The starting design is a 92-residue minibinder modelled with two helices against the N-terminal MTTase domain of RimO, the ribosomal protein uS12 methylthiotransferase of Desulfosudis oleivorans.

Target: MKVHLTSLGCAKNQVDSELMLGAFAAEGLTVCDDPAGADVLVVNTCAFIEDAVNEAVDTILALARYKSEGSCRRLIVCGCLPERFGEELAGALPEADFFFGTGAYHRVIEAVAGKES

Starting design: GRALLRRLKAEDKALYKEYRNYVVEVAYLFEEKRGNRREVEDNERGDGHGPASKAEARRMIKKINVEMAAVSRKRAVLKAKLNRVIARIRAQ

Predicted complex (target, then binder):
Amino acid sequence: MKVHLTSLGCAKNQVDSELMLGAFAAEGLTVCDDPAGADVLVVNTCAFIEDAVNEAVDTILALARYKSEGSCRRLIVCGCLPERFGEELAGALPEADFFFGTGAYHRVIEAVAGKES
Amino acid sequence: GRALLRRLKAEDKALYKEYRNYVVEVAYLFEEKRGNRREVEDNERGDGHGPASKAEARRMIKKINVEMAAVSRKRAVLKAKLNRVIARIRAQ
């Protein structure tokens, strides 16, 4: 199973992304650089300012095209966008399969591994 | 031919941007709704700004729900259009 992680925004998000990548490798997952070939896509979002919100939504929608045009079977959104706007945002972005706020990277790892339902 | 494909790709780009803008608009409506829900809950615990503030927050939630329904219908129409344009591009 191949996983790709897109990390948006600040240094804190980069630290959380590095922790998640390490956990994916520890679970025996293949971390890949090309989202087109990934079975699971994770985007760690920033939503501090309007430009970050716009970028996050643009990125989610662009990655969601890999569900129809690529190998992606699961798109996971985490970080500040779900944290700021809440789980109800999932209704506005049905292209994404999971929404997890900041500090929930354990749940992200479970969802990538197919353990979260 | 090539003129049709060029037109379809331009339409895809325009619809994509419009669709993204509606998603962002819905996100901000959710944020505003959560703030008003918090004021209602705070008043139920005795922590809010009083009965008038609670009543205003409830009115705002109703207004936001109506606006969300309208935006969601418009977004659904845009998504359907986008999917059809993408399918036509693939058929070229």

The binder's first helix covers the target's hydrophobic Val57, Leu61, Phe85 and Leu93, with salt bridges to target Asp58, Arg65, Arg84 and Glu88 around them. Its second helix reaches target Ser68, Glu69, Ala92 and Glu95. All structures and shifts in binding here are computed, and none has been checked by experiment. Each design is compared with its parent, the best design up to that point, and every edit is in the binder.

What does Phe30Asn/Arg34Phe do in the first helix? Phe30 rests on target Glu88 and Leu89, while Arg34 hydrogen-bonds to the backbone of target Arg84 and lies against Phe85 and Gly86. Predicted affinity falls. The design cannot be placed reliably on the target, and the pair alone does not show which edit is responsible.

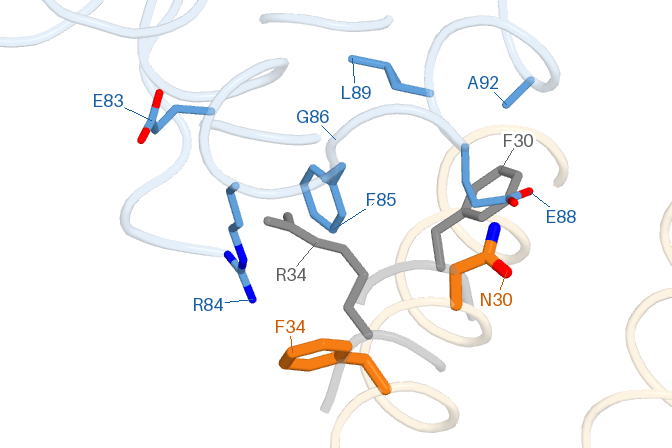
Phe30Asn/Arg34Phe near target Arg84, Phe85 and Glu88, with old side chains gray, new ones orange and target residues blue. In every panel, a dashed line is a polar contact in that particular model; the text goes by what most predictions agree on, which may be fewer bonds.

How does Tyr16Arg/Val24Trp fare? In the first helix, Tyr16 touches target Leu61 and hydrogen-bonds to the backbone of Asp58, and Val24 meets target Val57. This design is expected to be a much weaker binder. Its contacts are uncertain, but arginine might be repelled by target Arg65, or tryptophan might crowd the interface.

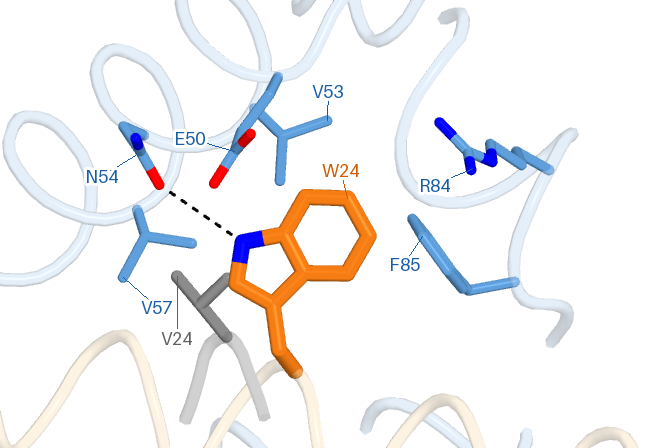
Val24Trp beside target Val53, Asn54 and Val57.

What about Phe30Arg/Arg75Val, with an edit in each helix? Phe30 contacts target Glu88 and Leu89, and Arg75 leans on target Ala92 and hydrogen-bonds to its backbone. The calculation disfavors the pair and gives no dependable structure. Valine's side chain cannot donate that hydrogen bond, though either edit could be at fault.

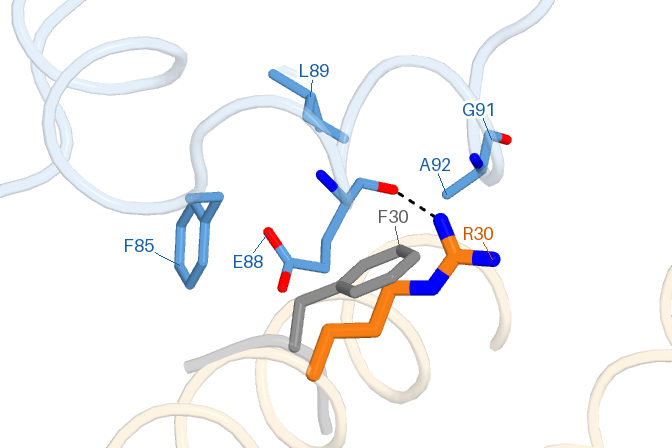
Phe30Arg near target Glu88, Leu89 and Ala92.

What happens with Glu31Asp? Glu31, in the first helix, lies against target Arg84 and Phe85 and forms a salt bridge with the arginine. Predicted affinity falls. The new contacts are unresolved, but since the charge is unchanged, shorter reach is a plausible cause.

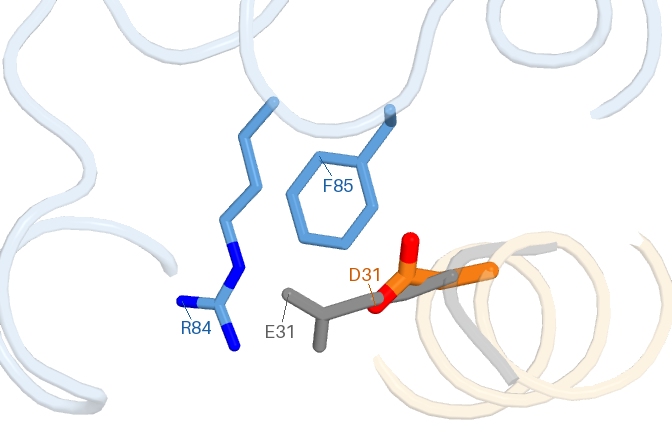
Glu31Asp beside target Arg84 and Phe85.

And Arg34Phe by itself? It replaces the arginine that bonds to target Arg84's backbone and touches Phe85 and Gly86. The edit is strongly disfavored by the calculation. No trustworthy placement emerges, but a phenyl ring cannot supply that hydrogen bond. The drop was smaller with Phe30Asn alongside, suggesting that Phe30Asn was not the main problem in that pair.

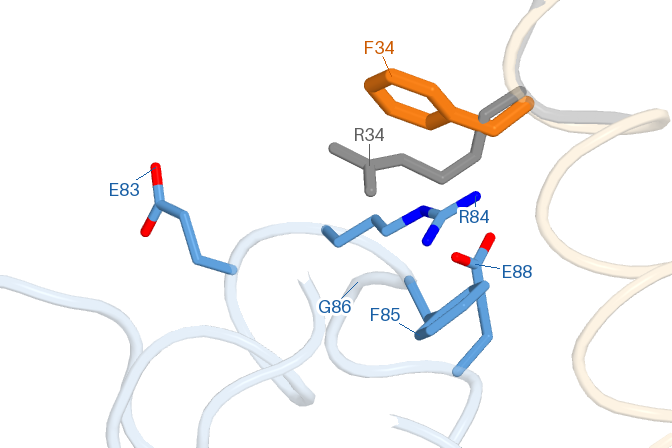
Arg34Phe laid onto the parent's pose, near target Arg84, Phe85 and Gly86.

What comes of Lys79Tyr in the second helix? Lys79 forms a salt bridge with target Glu95. Predicted affinity falls sharply. Where the tyrosine settles is unclear, but a neutral ring cannot preserve the charge pair, which may account for the loss.

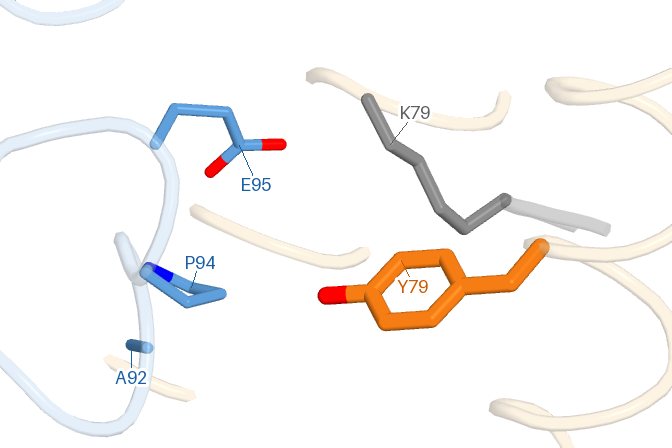
Lys79Tyr laid onto the parent's pose, near target Ala92, Pro94 and Glu95.

How does Tyr28Trp compare? Tyr28 extends from the first helix to target Val53 and Phe85. A much weaker binder is expected. With no reliable model of the complex, one can only suspect that the larger ring fits this space poorly.

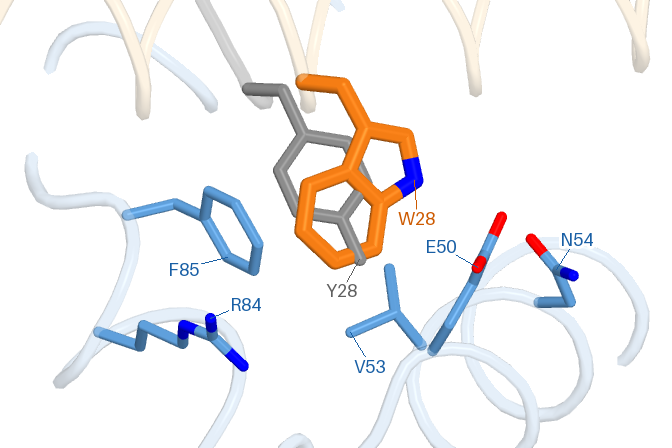
Tyr28Trp near target Val53, Arg84 and Phe85.

What does Arg75Lys change? Arg75 touches target Ala92 and hydrogen-bonds to its backbone. Predicted affinity rises, and this design becomes the parent. Lysine keeps both interactions. Elsewhere, binder Val23 gains contact with target Ala92, binder Ile86 meets target Arg65, and binder Arg20 shifts its hydrogen bond with target Asn54 to that residue's backbone. The smaller cation may let the helices settle more comfortably.

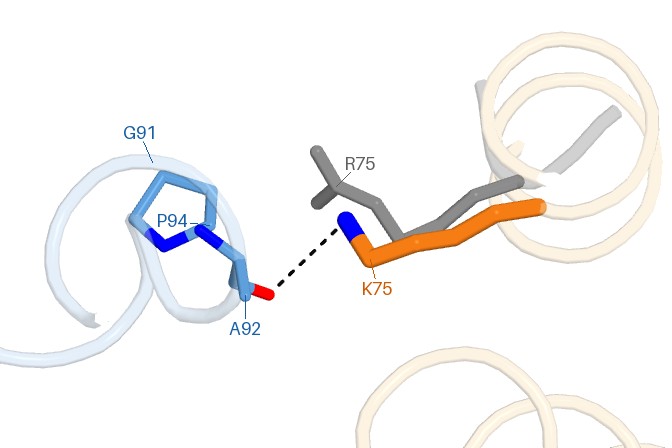
Arg75Lys beside target Gly91, Ala92 and Pro94.

What is the effect of Glu31Gln? Glu31 pairs with target Arg84 and also touches Phe85. The calculation disfavors the edit. Glutamine keeps the Phe85 contact but lets go of Arg84, and binder Val23 loses target Ala92. As glutamine is about as long as glutamate, the missing charge is the likely cause.

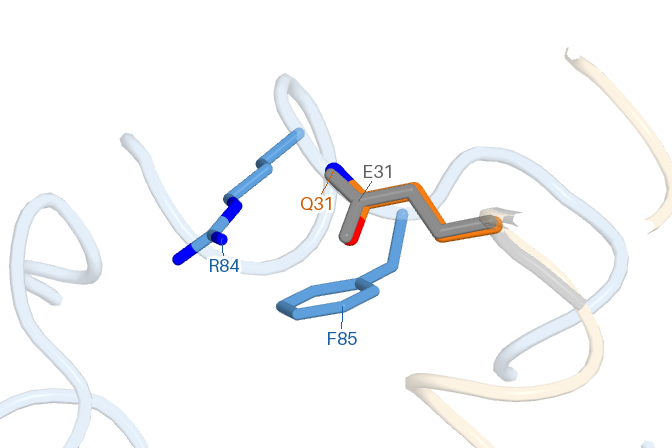
Glu31Gln next to target Arg84 and Phe85.

Where does Tyr28Gly lead? In this parent, Tyr28 rests against target Phe85. Predicted affinity falls steeply, and the bound arrangement is uncertain. Glycine removes the ring and may loosen the helix. Together with the tryptophan result, this suggests a site suited to something of tyrosine's size.

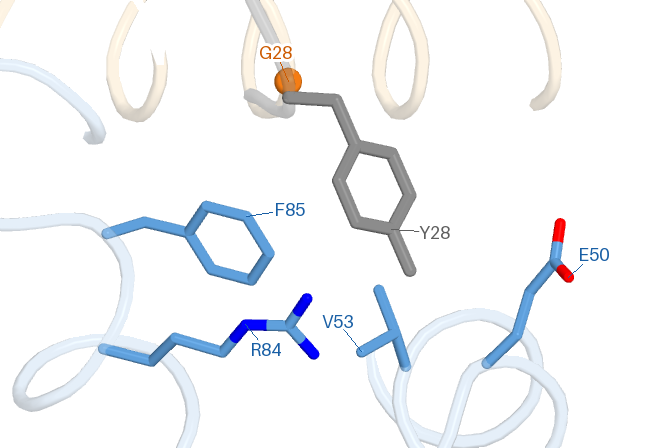
Tyr28Gly near target Val53 and Phe85.

How does Phe30Gly/Met68Ile turn out? Phe30 now touches target Glu88, while Met68, in the second helix, has no lasting target contact. The pair is strongly favored by the calculation and is carried forward. Both new residues only graze Glu88, but binder Lys33 gains a salt bridge to it. Binder Tyr16 also reaches target Arg65, while binder Val23 loses target Ala92. Removing the ring may make room for the charge pair, although neither edit can be credited alone.

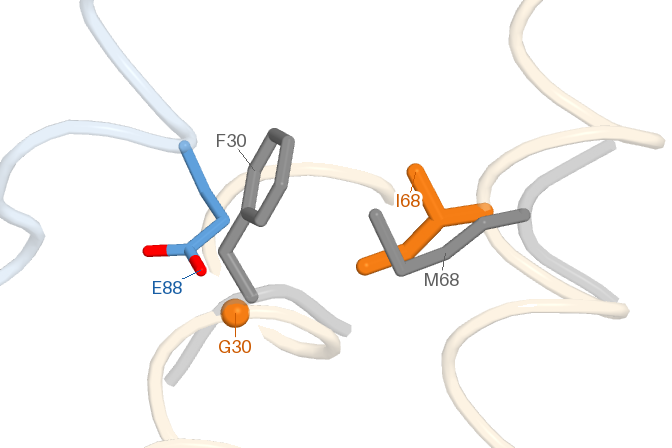
Phe30Gly/Met68Ile around target Glu88.

What follows from Glu31Met? Glu31 still lies against target Phe85 and forms its salt bridge with Arg84. This design is expected to be a weaker binder. Methionine touches both target residues, and binder Val23 regains target Ala92, but the salt bridge is gone. Packing apparently cannot stand in for a well-placed negative charge.

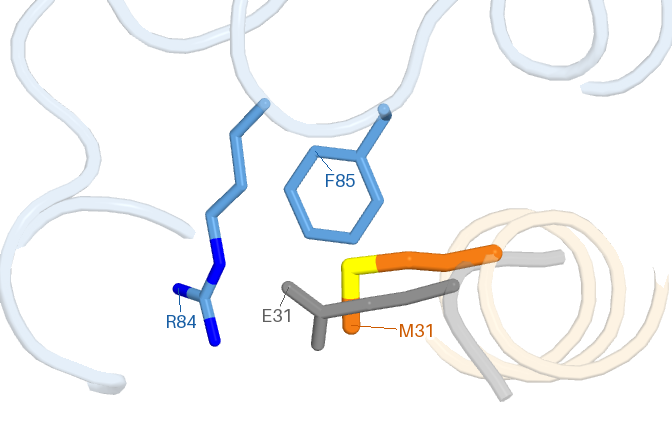
Glu31Met alongside target Arg84 and Phe85.

What does Ala27Leu do? Ala27, in the first helix, sits against target Phe85. Predicted affinity is about the same, so the parent stays. Leucine reaches target Leu89 and Ala92 as well, and other contacts shift. Binder Tyr16, for example, gains a hydrogen bond to target Asp58 but leaves Arg65, and binder Arg20 loses its bond to target Asn54. Gains and losses may cancel.

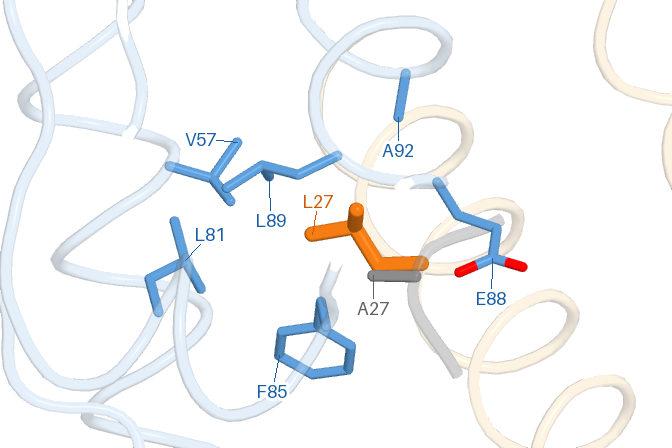
Ala27Leu among target Phe85, Leu89 and Ala92.

What happens when Tyr16Phe removes a hydroxyl? Tyr16 here hydrogen-bonds to the backbone of target Asp58 and Ala62 and touches Leu61 and Arg65. Predicted affinity rises, making this the new parent. Phenylalanine lies against the same residues without the hydrogen bonds. Perhaps those bonds did not repay the cost of taking the hydroxyl out of water.

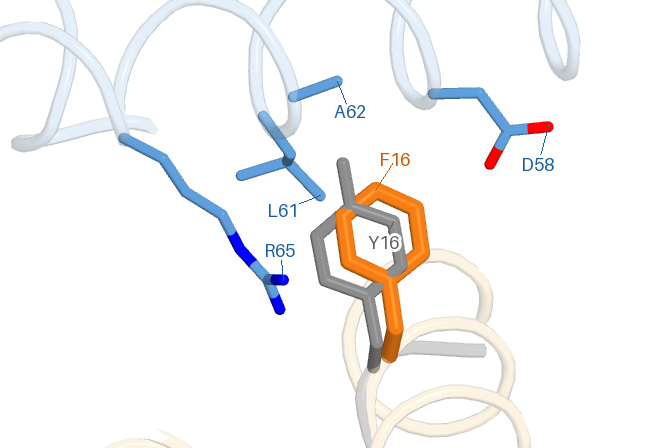
Tyr16Phe among target Asp58, Leu61, Ala62 and Arg65.

How does Arg90His fare near the end of the second helix? Arg90 hydrogen-bonds to target Ser68 and lies against Glu69 in a salt bridge. The calculation shows no clear preference, and the parent is kept. Histidine touches and hydrogen-bonds to target Glu69, which may be an adequate substitute.

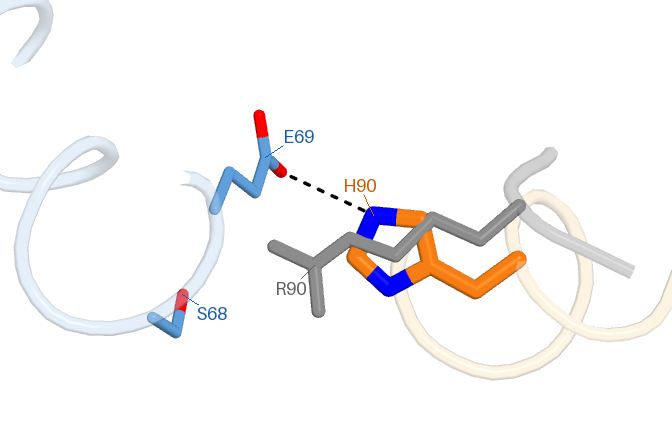
Arg90His beside target Ser68 and Glu69.

What about Gly30Lys/Arg90Gln? Gly30 only brushes target Glu88, while Arg90 engages target Ser68 and Glu69. A weaker binder is expected. The glutamine hydrogen-bonds to Glu69 and the lysine rests on Glu88, but binder Lys33 loses its salt bridge there, and binder Lys75 no longer packs against target Ala92. A long side chain at position 30 may displace Lys33, though Arg90Gln could also contribute.

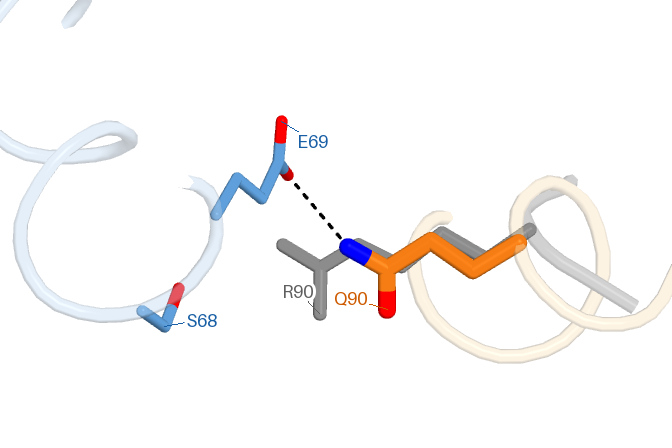
Arg90Gln next to target Ser68 and Glu69.

What results from Val26Arg? Val26, in the first helix, sits against target Ala92. Predicted affinity falls sharply. Arginine finds no stable partner on the target, and binder Phe16, Val24 and Lys75 lose their packing against target Asp58, Val53 and Ala92, respectively. A long, charged side chain in this small nonpolar spot probably shifts the whole binder.

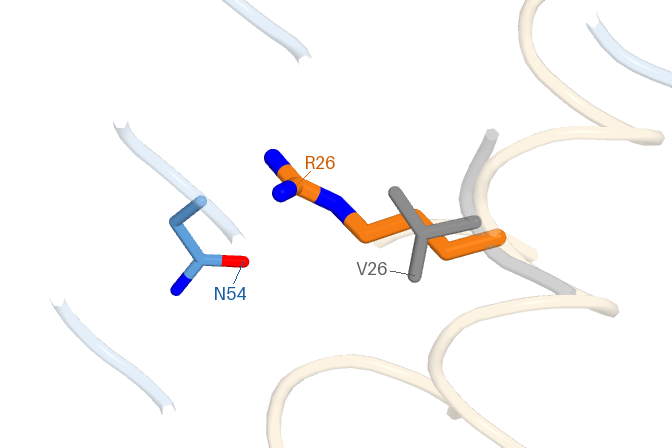
Val26Arg, with the parent laid onto the new pose and target Asn54 drawn.

How does Leu78Val compare? Leu78 lies in the second helix and makes no consistent contact with the target. Predicted affinity is essentially unchanged, and the edit is not kept. Valine also stays clear of the target, which probably explains the indifference.

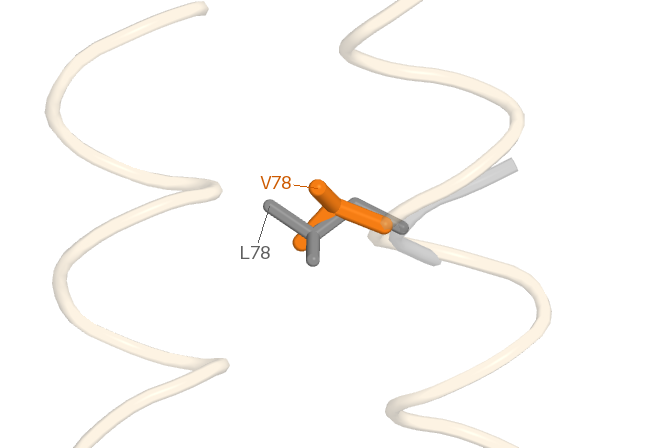
Leu78Val, with no target residue close enough to draw.

What does Phe16Val do? Phe16 contacts target Asp58, Leu61, Ala62 and Arg65. The design is expected to bind about as well as the parent, which stays. Valine only skims target Leu61 and Arg65, while binder Val26 gains target Glu88 and binder Arg20 loses target Leu61. These contacts do not readily explain why the ring is dispensable.

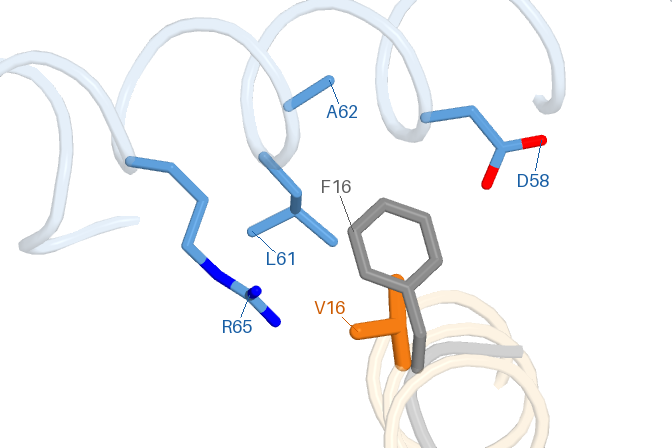
Phe16Val near target Asp58, Leu61, Ala62 and Arg65.

Which design ranks highest overall? It is Tyr16Phe/Phe30Gly/Met68Ile/Arg75Lys, which has a confidently modelled interface and is expected to be a much stronger binder than the starting design.

Its sequence: GRALLRRLKAEDKALFKEYRNYVVEVAYLGEEKRGNRREVEDNERGDGHGPASKAEARRMIKKINVEIAAVSRKKAVLKAKLNRVIARIRAQ

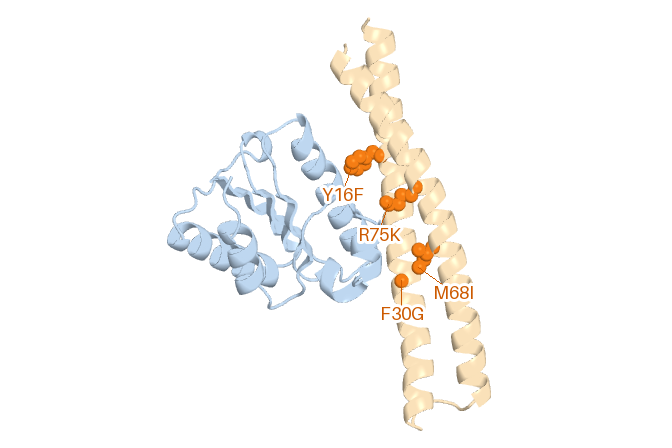
The final complex, with the target pale blue, the binder pale orange and side chains that differ from the start as orange spheres.

What does this target want from a binder? The predictions favor a nonpolar helical face, in which binder Phe16, Tyr19, Val23, Val24, Val26, Ala27 and Tyr28 cover the target surface around Val57, Leu61, Phe85 and Ala92. Position 16 does better with phenylalanine than tyrosine and about equally well with valine. Position 27 accepts alanine or leucine, while 28 prefers tyrosine to tryptophan or glycine.

Around that face, they favor well-placed polar partners: binder Glu31, with both its charge and its reach, for target Arg84, binder Lys79 for target Glu95, and binder Arg34 and Lys75 for the target backbone. Position 90 accepts arginine or histidine. Gly30 and Ile68 are favored as a pair, with binder Lys33 reaching target Glu88. Binder Asp12, Arg20 and Arg37 also form salt bridges, though no edit tests them.

The calculations argue against arginine at 26, against trading the cations at 34 or 79 for aromatic rings, and against shortening or neutralizing Glu31. Less certainly, because the evidence comes from paired edits, they also discourage arginine at 16, tryptophan at 24, valine at 75 and long side chains at 30.